A binder for this cupin domain-containing protein from Haloferacaceae faced a surface of mixed chemistry. Histidines, prolines and hydrophobic side chains lay among charged groups, so any nonpolar packing had to accommodate polar neighbours. Every statement about binding here rests on computed structures and interfaces, not on experiment.

The target sequence was MFGETAREGRTQGRTVMPEISSLGELESEPHAEVFETPRPRTVRLALDADERVPPHTHPGQDIVLHLVEGRVELTLDDETFELRPGELARFGGDCEISPRAVEPSTAVVVFAPADDD

The starting minibinder, which served as the first baseline, was MSLLERLAEFFLKKSKESGGSLDSYQAYDIVYKFFKDNLSEEEQKEIKKQFRNYFKKQGIKPKSDTELLYYIAMKFKENGKDPDFYKLILKN

Backbone model:
């Protein structure tokens, strides 16, 4: 059992229970799985100033990155894009991805299977 | 058994338990837990030094231990199914 509070179900007594998570209560760094359920894969990324995740790929995935706080330079292959709080970027996982925090930054990263259909 | 060999064995075991498909964050978690749960501080310092030397020869200079561990994890994610991969680290 993890130590953060998670609400179970709805007041209506349904068998379906959503997972609810608070970013501020996640303890793991630099990244944390936001939910225990593995899909959709949702990761909170917390980087200190000048830290980056080195270039990597997520084959077969489409990715949404939401910058919650800070300032991130997102490098996709050879191009770099600046993200500010509140901004979202959507990109494919087949390119090389490397986010770098210009200042202490928090982002949420969501993965969905890529479907070319 | 050397520290590198122990890490390689641990990574392979955990990778198999995960079905053999890992992303960068899962690979990082495996490496992080190996260091934290299985090595003394002195052993961590030694193995981190070996990897920093390895990456330096590749032109890679991680700016923090966190970044170093990501690089280590990505290298094992790419090569960890080869049980002898760690020997390439020793050569460099």

The first variant carried p.Tyr25Phe, p.Lys49Arg and p.Ser64Thr. Binder Tyr25, in helix 2, had packed against target His31, Arg41, Val43, His58 and Phe111, with a backbone hydrogen bond to His31. Ser64, in a loop, had hydrogen-bonded to target Glu51, while Lys49 had no lasting partner. Predicted association was on par with the baseline, which was retained. Phe25 lost only Arg41, Thr64 kept its bond and added packing on Glu51, and binder Ser24 gained a hydrogen bond to target His56. The tyrosine hydroxyl appeared dispensable.

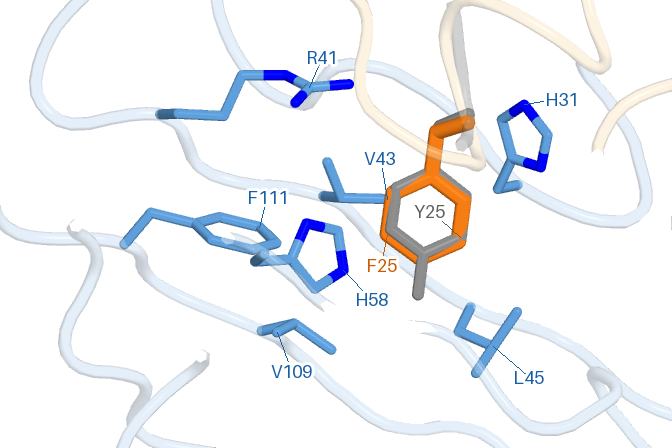
The p.Tyr25Phe site beside target His31, Val43 and Phe111, with the old side chain gray, the new one orange and target residues blue. Each close-up shows one of several predicted models, with close polar atoms joined by dashes; the text goes by what most predictions agree on, which may be fewer bonds.

The mutations p.Tyr25Asp, p.Tyr28Glu and p.Asp29Ser all fell in helix 2, where Tyr28 had rested on target Pro30 and His31, and Asp29 had hydrogen-bonded to His31. The binder's hold was predicted to loosen, and no reliable pose emerged. Replacing two rings with carboxylates probably sacrificed packing and made burial costly.

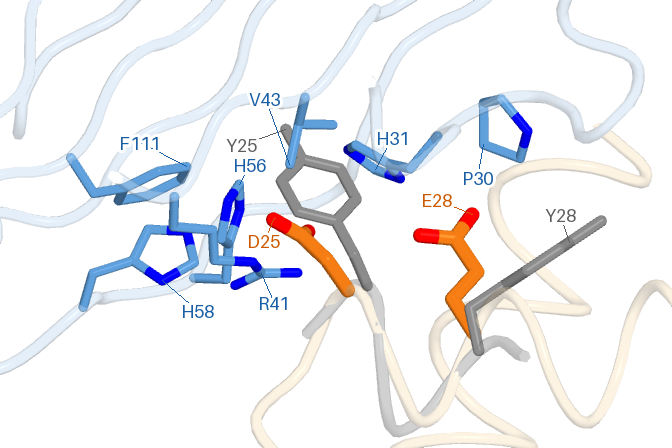
Mutations p.Tyr25Asp and p.Tyr28Glu near target Pro30, His31 and Val43.

Next came p.Asp23Ile, p.Tyr25Met and p.Tyr71Phe. Loop residue Asp23 had formed a salt bridge with target Arg41 and touched His58; Tyr71, in helix 4, had hydrogen-bonded to target Arg52 and packed on Pro54. Computed binding was much weaker, with the arrangement left uncertain. Losing the ion pair or the ring at position 25 could have been responsible.

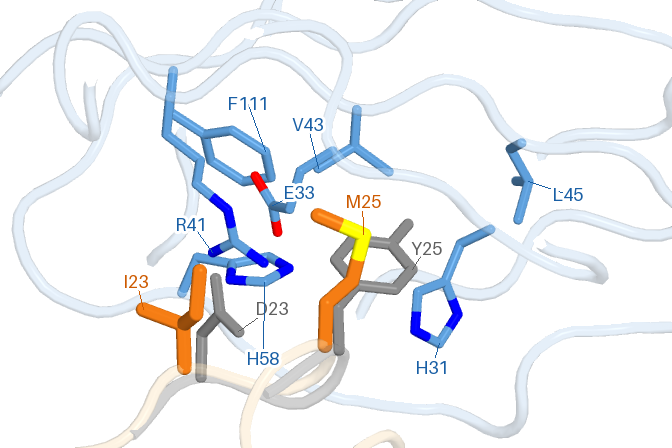
Mutations p.Tyr25Met and p.Asp23Ile, overlaid on the baseline pose near target His31, Arg41 and His58.

Another variant combined p.Ser24Pro, p.Ser64Lys and p.Glu67Asp. Ser24 had lain against target His56, and Glu67, in helix 4, had packed and paired its charge with target Arg52. Binding was presumably reduced, and the complex could not be placed with confidence. Aspartate may have fallen short of the arginine, and lysine was a bulky substitute for the serine facing Glu51.

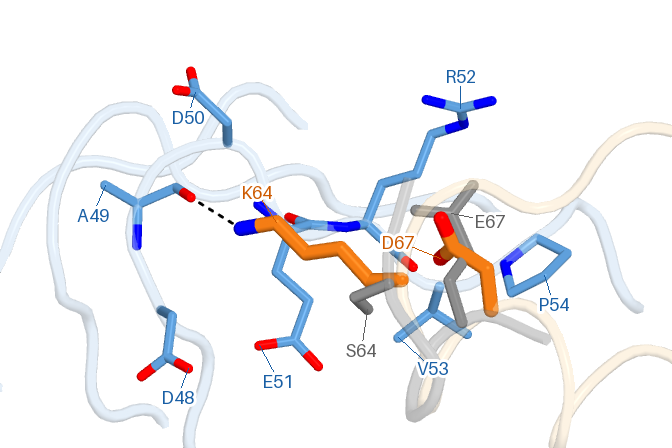
Mutations p.Glu67Asp and p.Ser64Lys beside target Glu51 and Arg52.

The set p.Tyr28Val, p.Glu67Leu and p.Met74Trp altered the binder's contacts with target Pro30, His31 and Arg52, along with Met74's packing on target Pro54 and His56. Next to the baseline, it was predicted to bind far worse. No dependable contacts were available, but leucine could not complement arginine's charge, and tryptophan may have crowded the site.

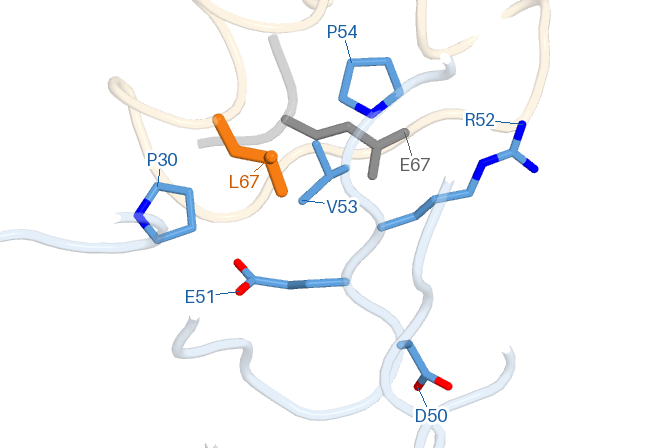
Mutation p.Glu67Leu among target Glu51, Arg52 and Pro54.

In the variant with p.Tyr25Ile, p.Ser64Thr and p.Tyr70Gln, the newly changed position was Tyr70 of helix 4. It had covered target Pro30, His31, Val53 and Pro54 and hydrogen-bonded to His31. Modelled association was disfavored, and the pose was unresolved. Since Thr64 had been tolerated earlier, suspicion fell on the two missing rings.

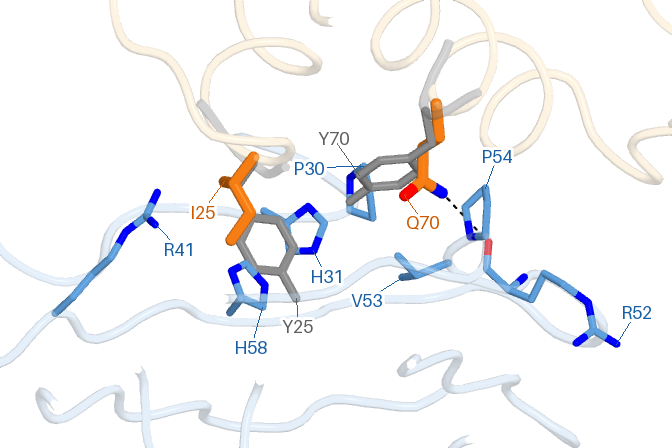
Mutations p.Tyr25Ile and p.Tyr70Gln near target His31, Val53 and Pro54.

With p.Tyr25Met, p.Tyr28Phe and p.Thr66Val, both helix 2 tyrosines changed, as did Thr66, which had packed on target Pro30 and Glu51. The hold was expected to slacken, and no trustworthy geometry resulted. Flexible methionine may have imitated a ring poorly, although the hydroxyls lost at positions 28 and 66 could also have mattered.

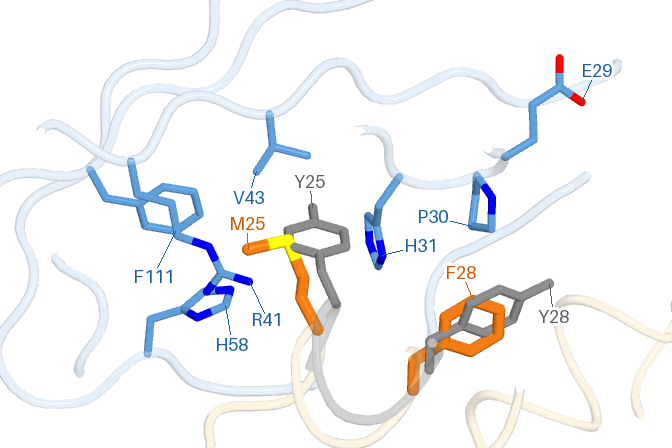
Mutations p.Tyr25Met and p.Tyr28Phe beside target Pro30, His31 and Val43.

The mutations p.Asp29Glu, p.Ser64Asp and p.Glu67Arg replaced the polar partners of target His31, Glu51 and Arg52, respectively. Predicted binding was far weaker, without a settled pose. Repulsion was a plausible cause, because the baseline geometry would have set aspartate against glutamate and arginine against arginine.

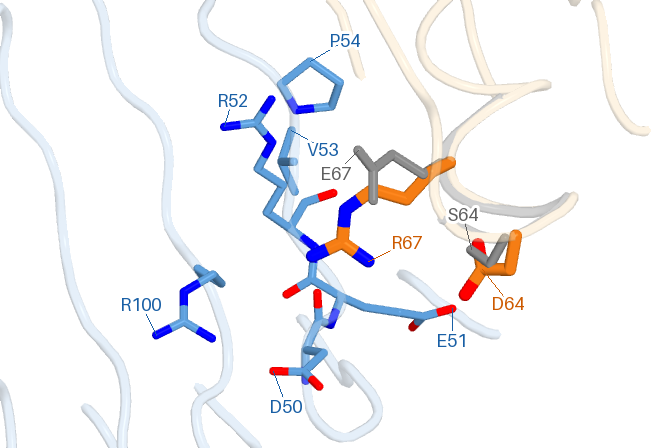
Mutations p.Glu67Arg and p.Ser64Asp, superimposed on the baseline pose beside target Glu51 and Arg52.

A further variant introduced p.Ser24Tyr, p.Tyr28Met and p.Ser64Glu at positions that had faced target His56, the Pro30–His31 pair and Glu51. Binding was presumably much reduced, and the binder's placement was unclear. An acid again confronted Glu51, while the ring that had covered Pro30 from position 28 was gone.

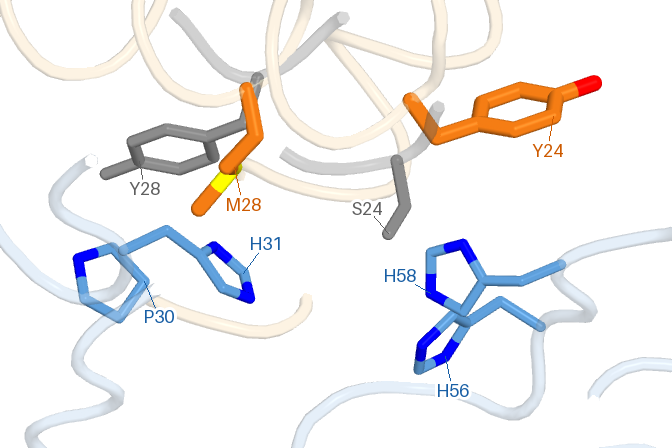
Mutations p.Tyr28Met and p.Ser24Tyr near target Pro30, His31 and His56.

The combination p.Tyr28His, p.Asp29Glu and p.Met74Pro changed two neighbours of target His31 and the methionine lying over target Pro54 and His56. It was computed to bind far worse than the baseline and gave no credible pose. Proline, which lacks a backbone NH, may have distorted helix 4, though the other mutations could have contributed.

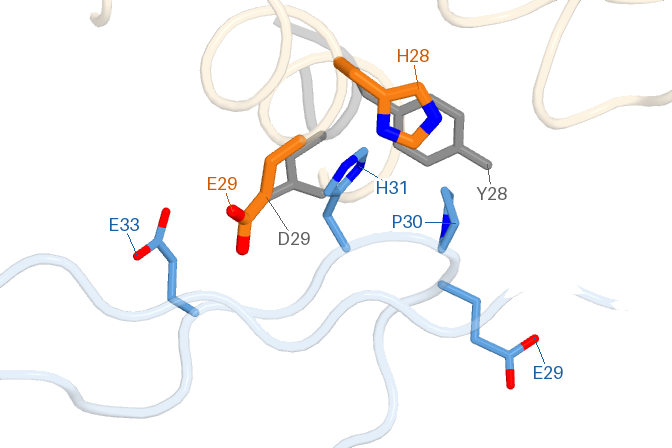
Mutations p.Tyr28His and p.Asp29Glu beside target Pro30 and His31.

The mutations p.Ser24Ile, p.Tyr25Phe and p.Gln26Glu ran consecutively along helix 2. Ser24 had packed only on target His56, Tyr25 on the patch around Val43, and Gln26 had grazed Arg41. Predicted association was strongly favored, and this variant became the baseline. Ile24 reached target Val53 as well as His56. Phe25 kept His31, Val43 and His58 but no longer packed on Arg41 or Phe111, and Glu26 still only grazed Arg41. Binder Glu67 gained a hydrogen bond to the backbone of target Arg52, while Tyr71 lost its bond to that residue. Because Phe25 had appeared in a neutral variant, isoleucine's added nonpolar contact was an attractive explanation, but Glu26's charge might also have helped.

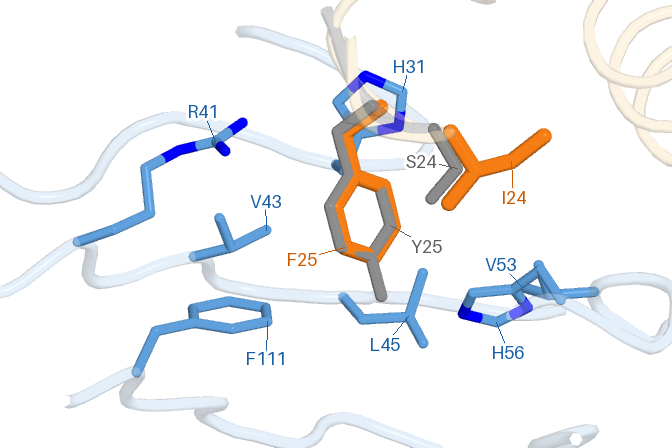
Mutations p.Tyr25Phe and p.Ser24Ile among target His31, Val43, Val53 and His56.

On this background came p.Glu26Arg, p.Glu67Arg and p.Tyr71Lys, at positions that had bordered target Arg41, Arg52 and Pro54, respectively. The hold was predicted to loosen sharply, and the pose became indeterminate. Added positive charge probably suited neither target arginine.

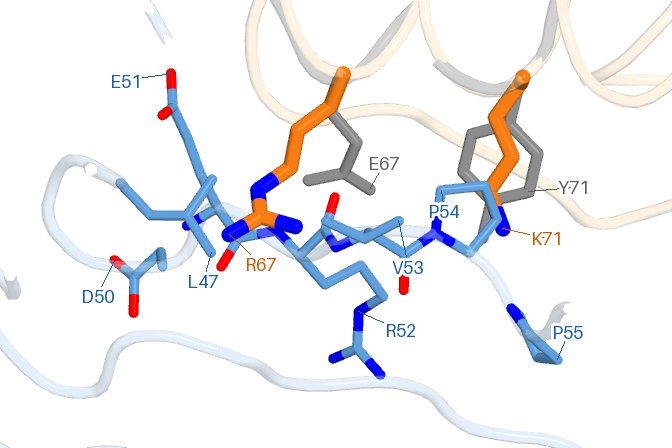
Mutations p.Glu67Arg and p.Tyr71Lys, laid onto the baseline pose near target Arg52 and Pro54.

The variant bearing p.Tyr28Lys, p.Glu67Asn and p.Tyr70Ile replaced both tyrosines that met target Pro30 and His31, together with the glutamate on Arg52. Modelled binding was much weaker, with no firm arrangement. Flat rings pack well against proline and histidine, and neither lysine nor isoleucine was likely to reproduce that fit.

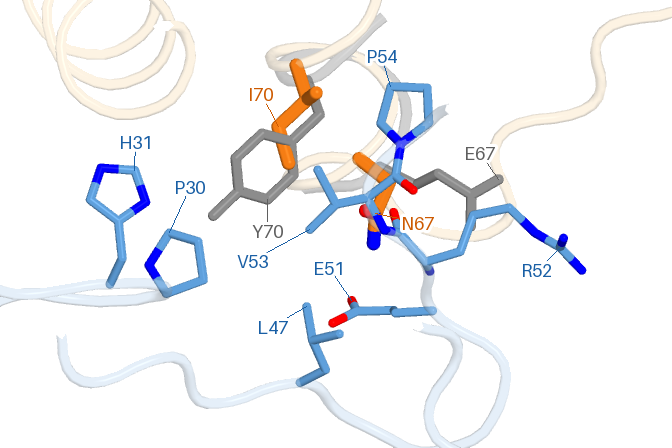
Mutations p.Glu67Asn and p.Tyr70Ile, overlaid on the baseline pose near target His31, Arg52 and Pro54.

The mutations p.Asp23Gln, p.Ile24Met and p.Tyr28Ile affected the salt bridge to target Arg41, the packing on Val53 and His56, and the cover over Pro30 and His31. Binding was presumably greatly reduced, and the new contacts could not be established. Neutral glutamine could not preserve the ion pair, but either change in shape might have been equally costly.

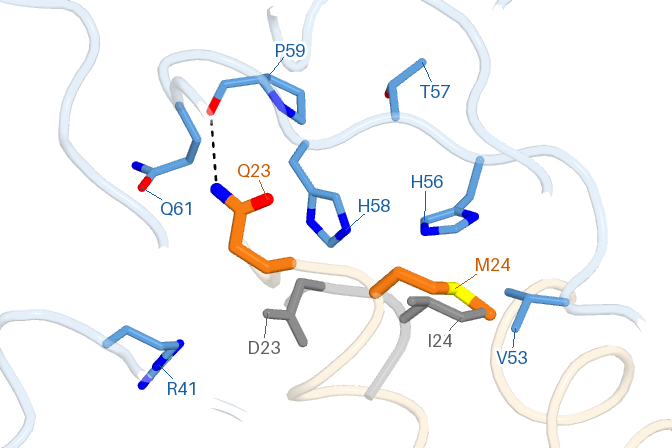
Mutations p.Asp23Gln and p.Ile24Met beside target Arg41, Val53 and His56.

Another variant carried p.Ala27Ser, p.Lys33Glu and p.Met74Ala. Binder Ala27 and Lys33, both in helix 2, had made no persistent target contact, while Met74 had packed on target His56 in this baseline. The variant was predicted to bind better and became the new baseline. Ser27 and Glu33 stayed clear of the target, and Ala74 only brushed Pro54. The contacts did not explain the gain, though bulk at position 74 was apparently unnecessary.

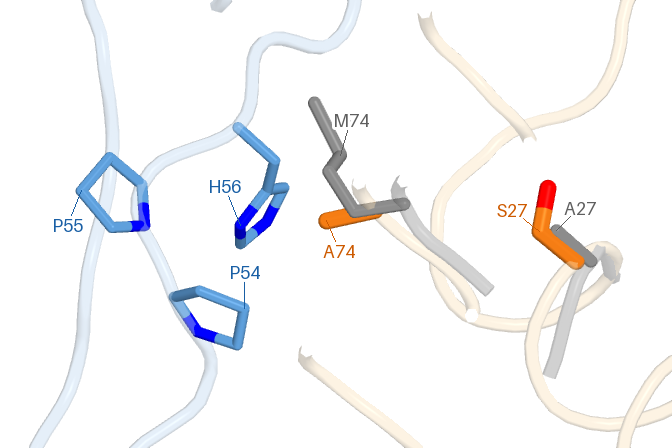
Mutations p.Met74Ala and p.Ala27Ser, shown with target Pro54, Pro55 and His56.

The mutations p.Phe25Ile, p.Lys63Thr and p.Ser64Thr followed. Phe25 had packed on target His31, Val43 and His58, loop residue Lys63 on Asp50, and Ser64 had both bonded to and packed on Glu51. Computed association was strongly disfavored, so the baseline stood. Ile25 gained Arg41 and Phe111 but lost His58 and the backbone hydrogen bond to His31, and binder Ile24 lost target Val53. Thr63 only skimmed target Ala49, Asp50 and Glu51, whereas Thr64 preserved the serine's contacts. Branching at position 25 may have shifted helix 2, or the lysine's charge near Asp50 may have been missed.

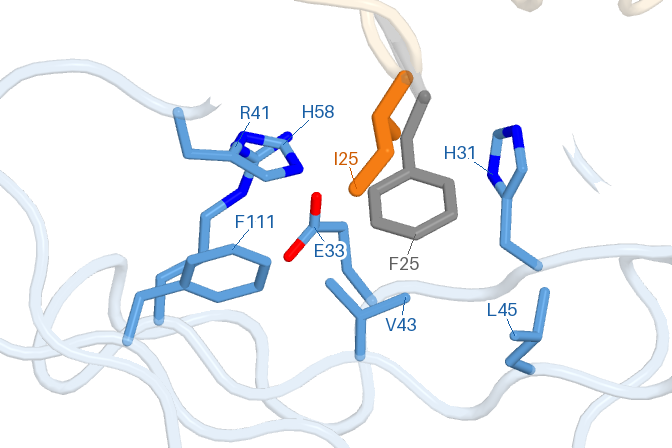
Mutation p.Phe25Ile among target His31, Arg41, Val43 and Phe111.

The best design therefore carried p.Ser24Ile, p.Tyr25Phe, p.Gln26Glu, p.Ala27Ser, p.Lys33Glu and p.Met74Ala. It had a confidently modelled interface and was predicted to bind far better than the starting design.

Its sequence was MSLLERLAEFFLKKSKESGGSLDIFESYDIVYEFFKDNLSEEEQKEIKKQFRNYFKKQGIKPKSDTELLYYIAAKFKENGKDPDFYKLILKN

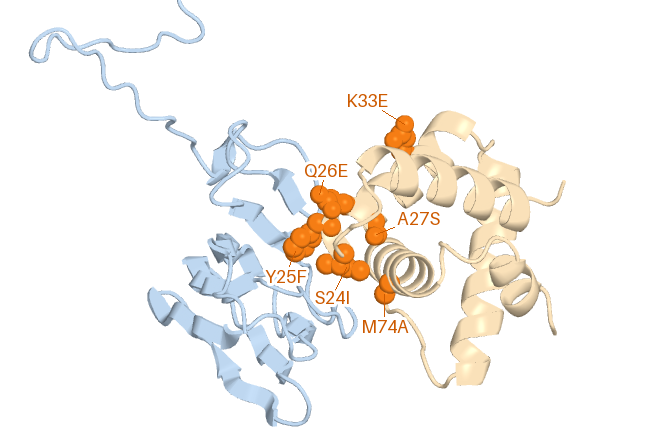
The whole final complex, with the target pale blue, the binder pale orange and side chains that differ from the start as orange spheres.

Although no mutation was tested alone, the predictions favored an aromatic core around target Pro30 and His31. It comprised phenylalanine or tyrosine at binder position 25, also reaching Val43 and His58, and tyrosines at 28 and 70. Beside these, Ile24 covered target Val53 and His56, Tyr71 rested on Pro54, Thr66 met Pro30, and alanine sufficed at 74.

Around that core, the predictions favored complementary polar groups on the binder: Asp23 for target Arg41, Asp29 for His31, Lys63 near Asp50, serine or threonine at 64 for Glu51, and Glu67 for Arg52. The changes to avoid were those recurring in variants with weaker predicted binding: nonaromatic residues at 25, 28 or 70, loss of Asp23 or Glu67, an acid facing target Glu51, and positive charge facing the target's arginines.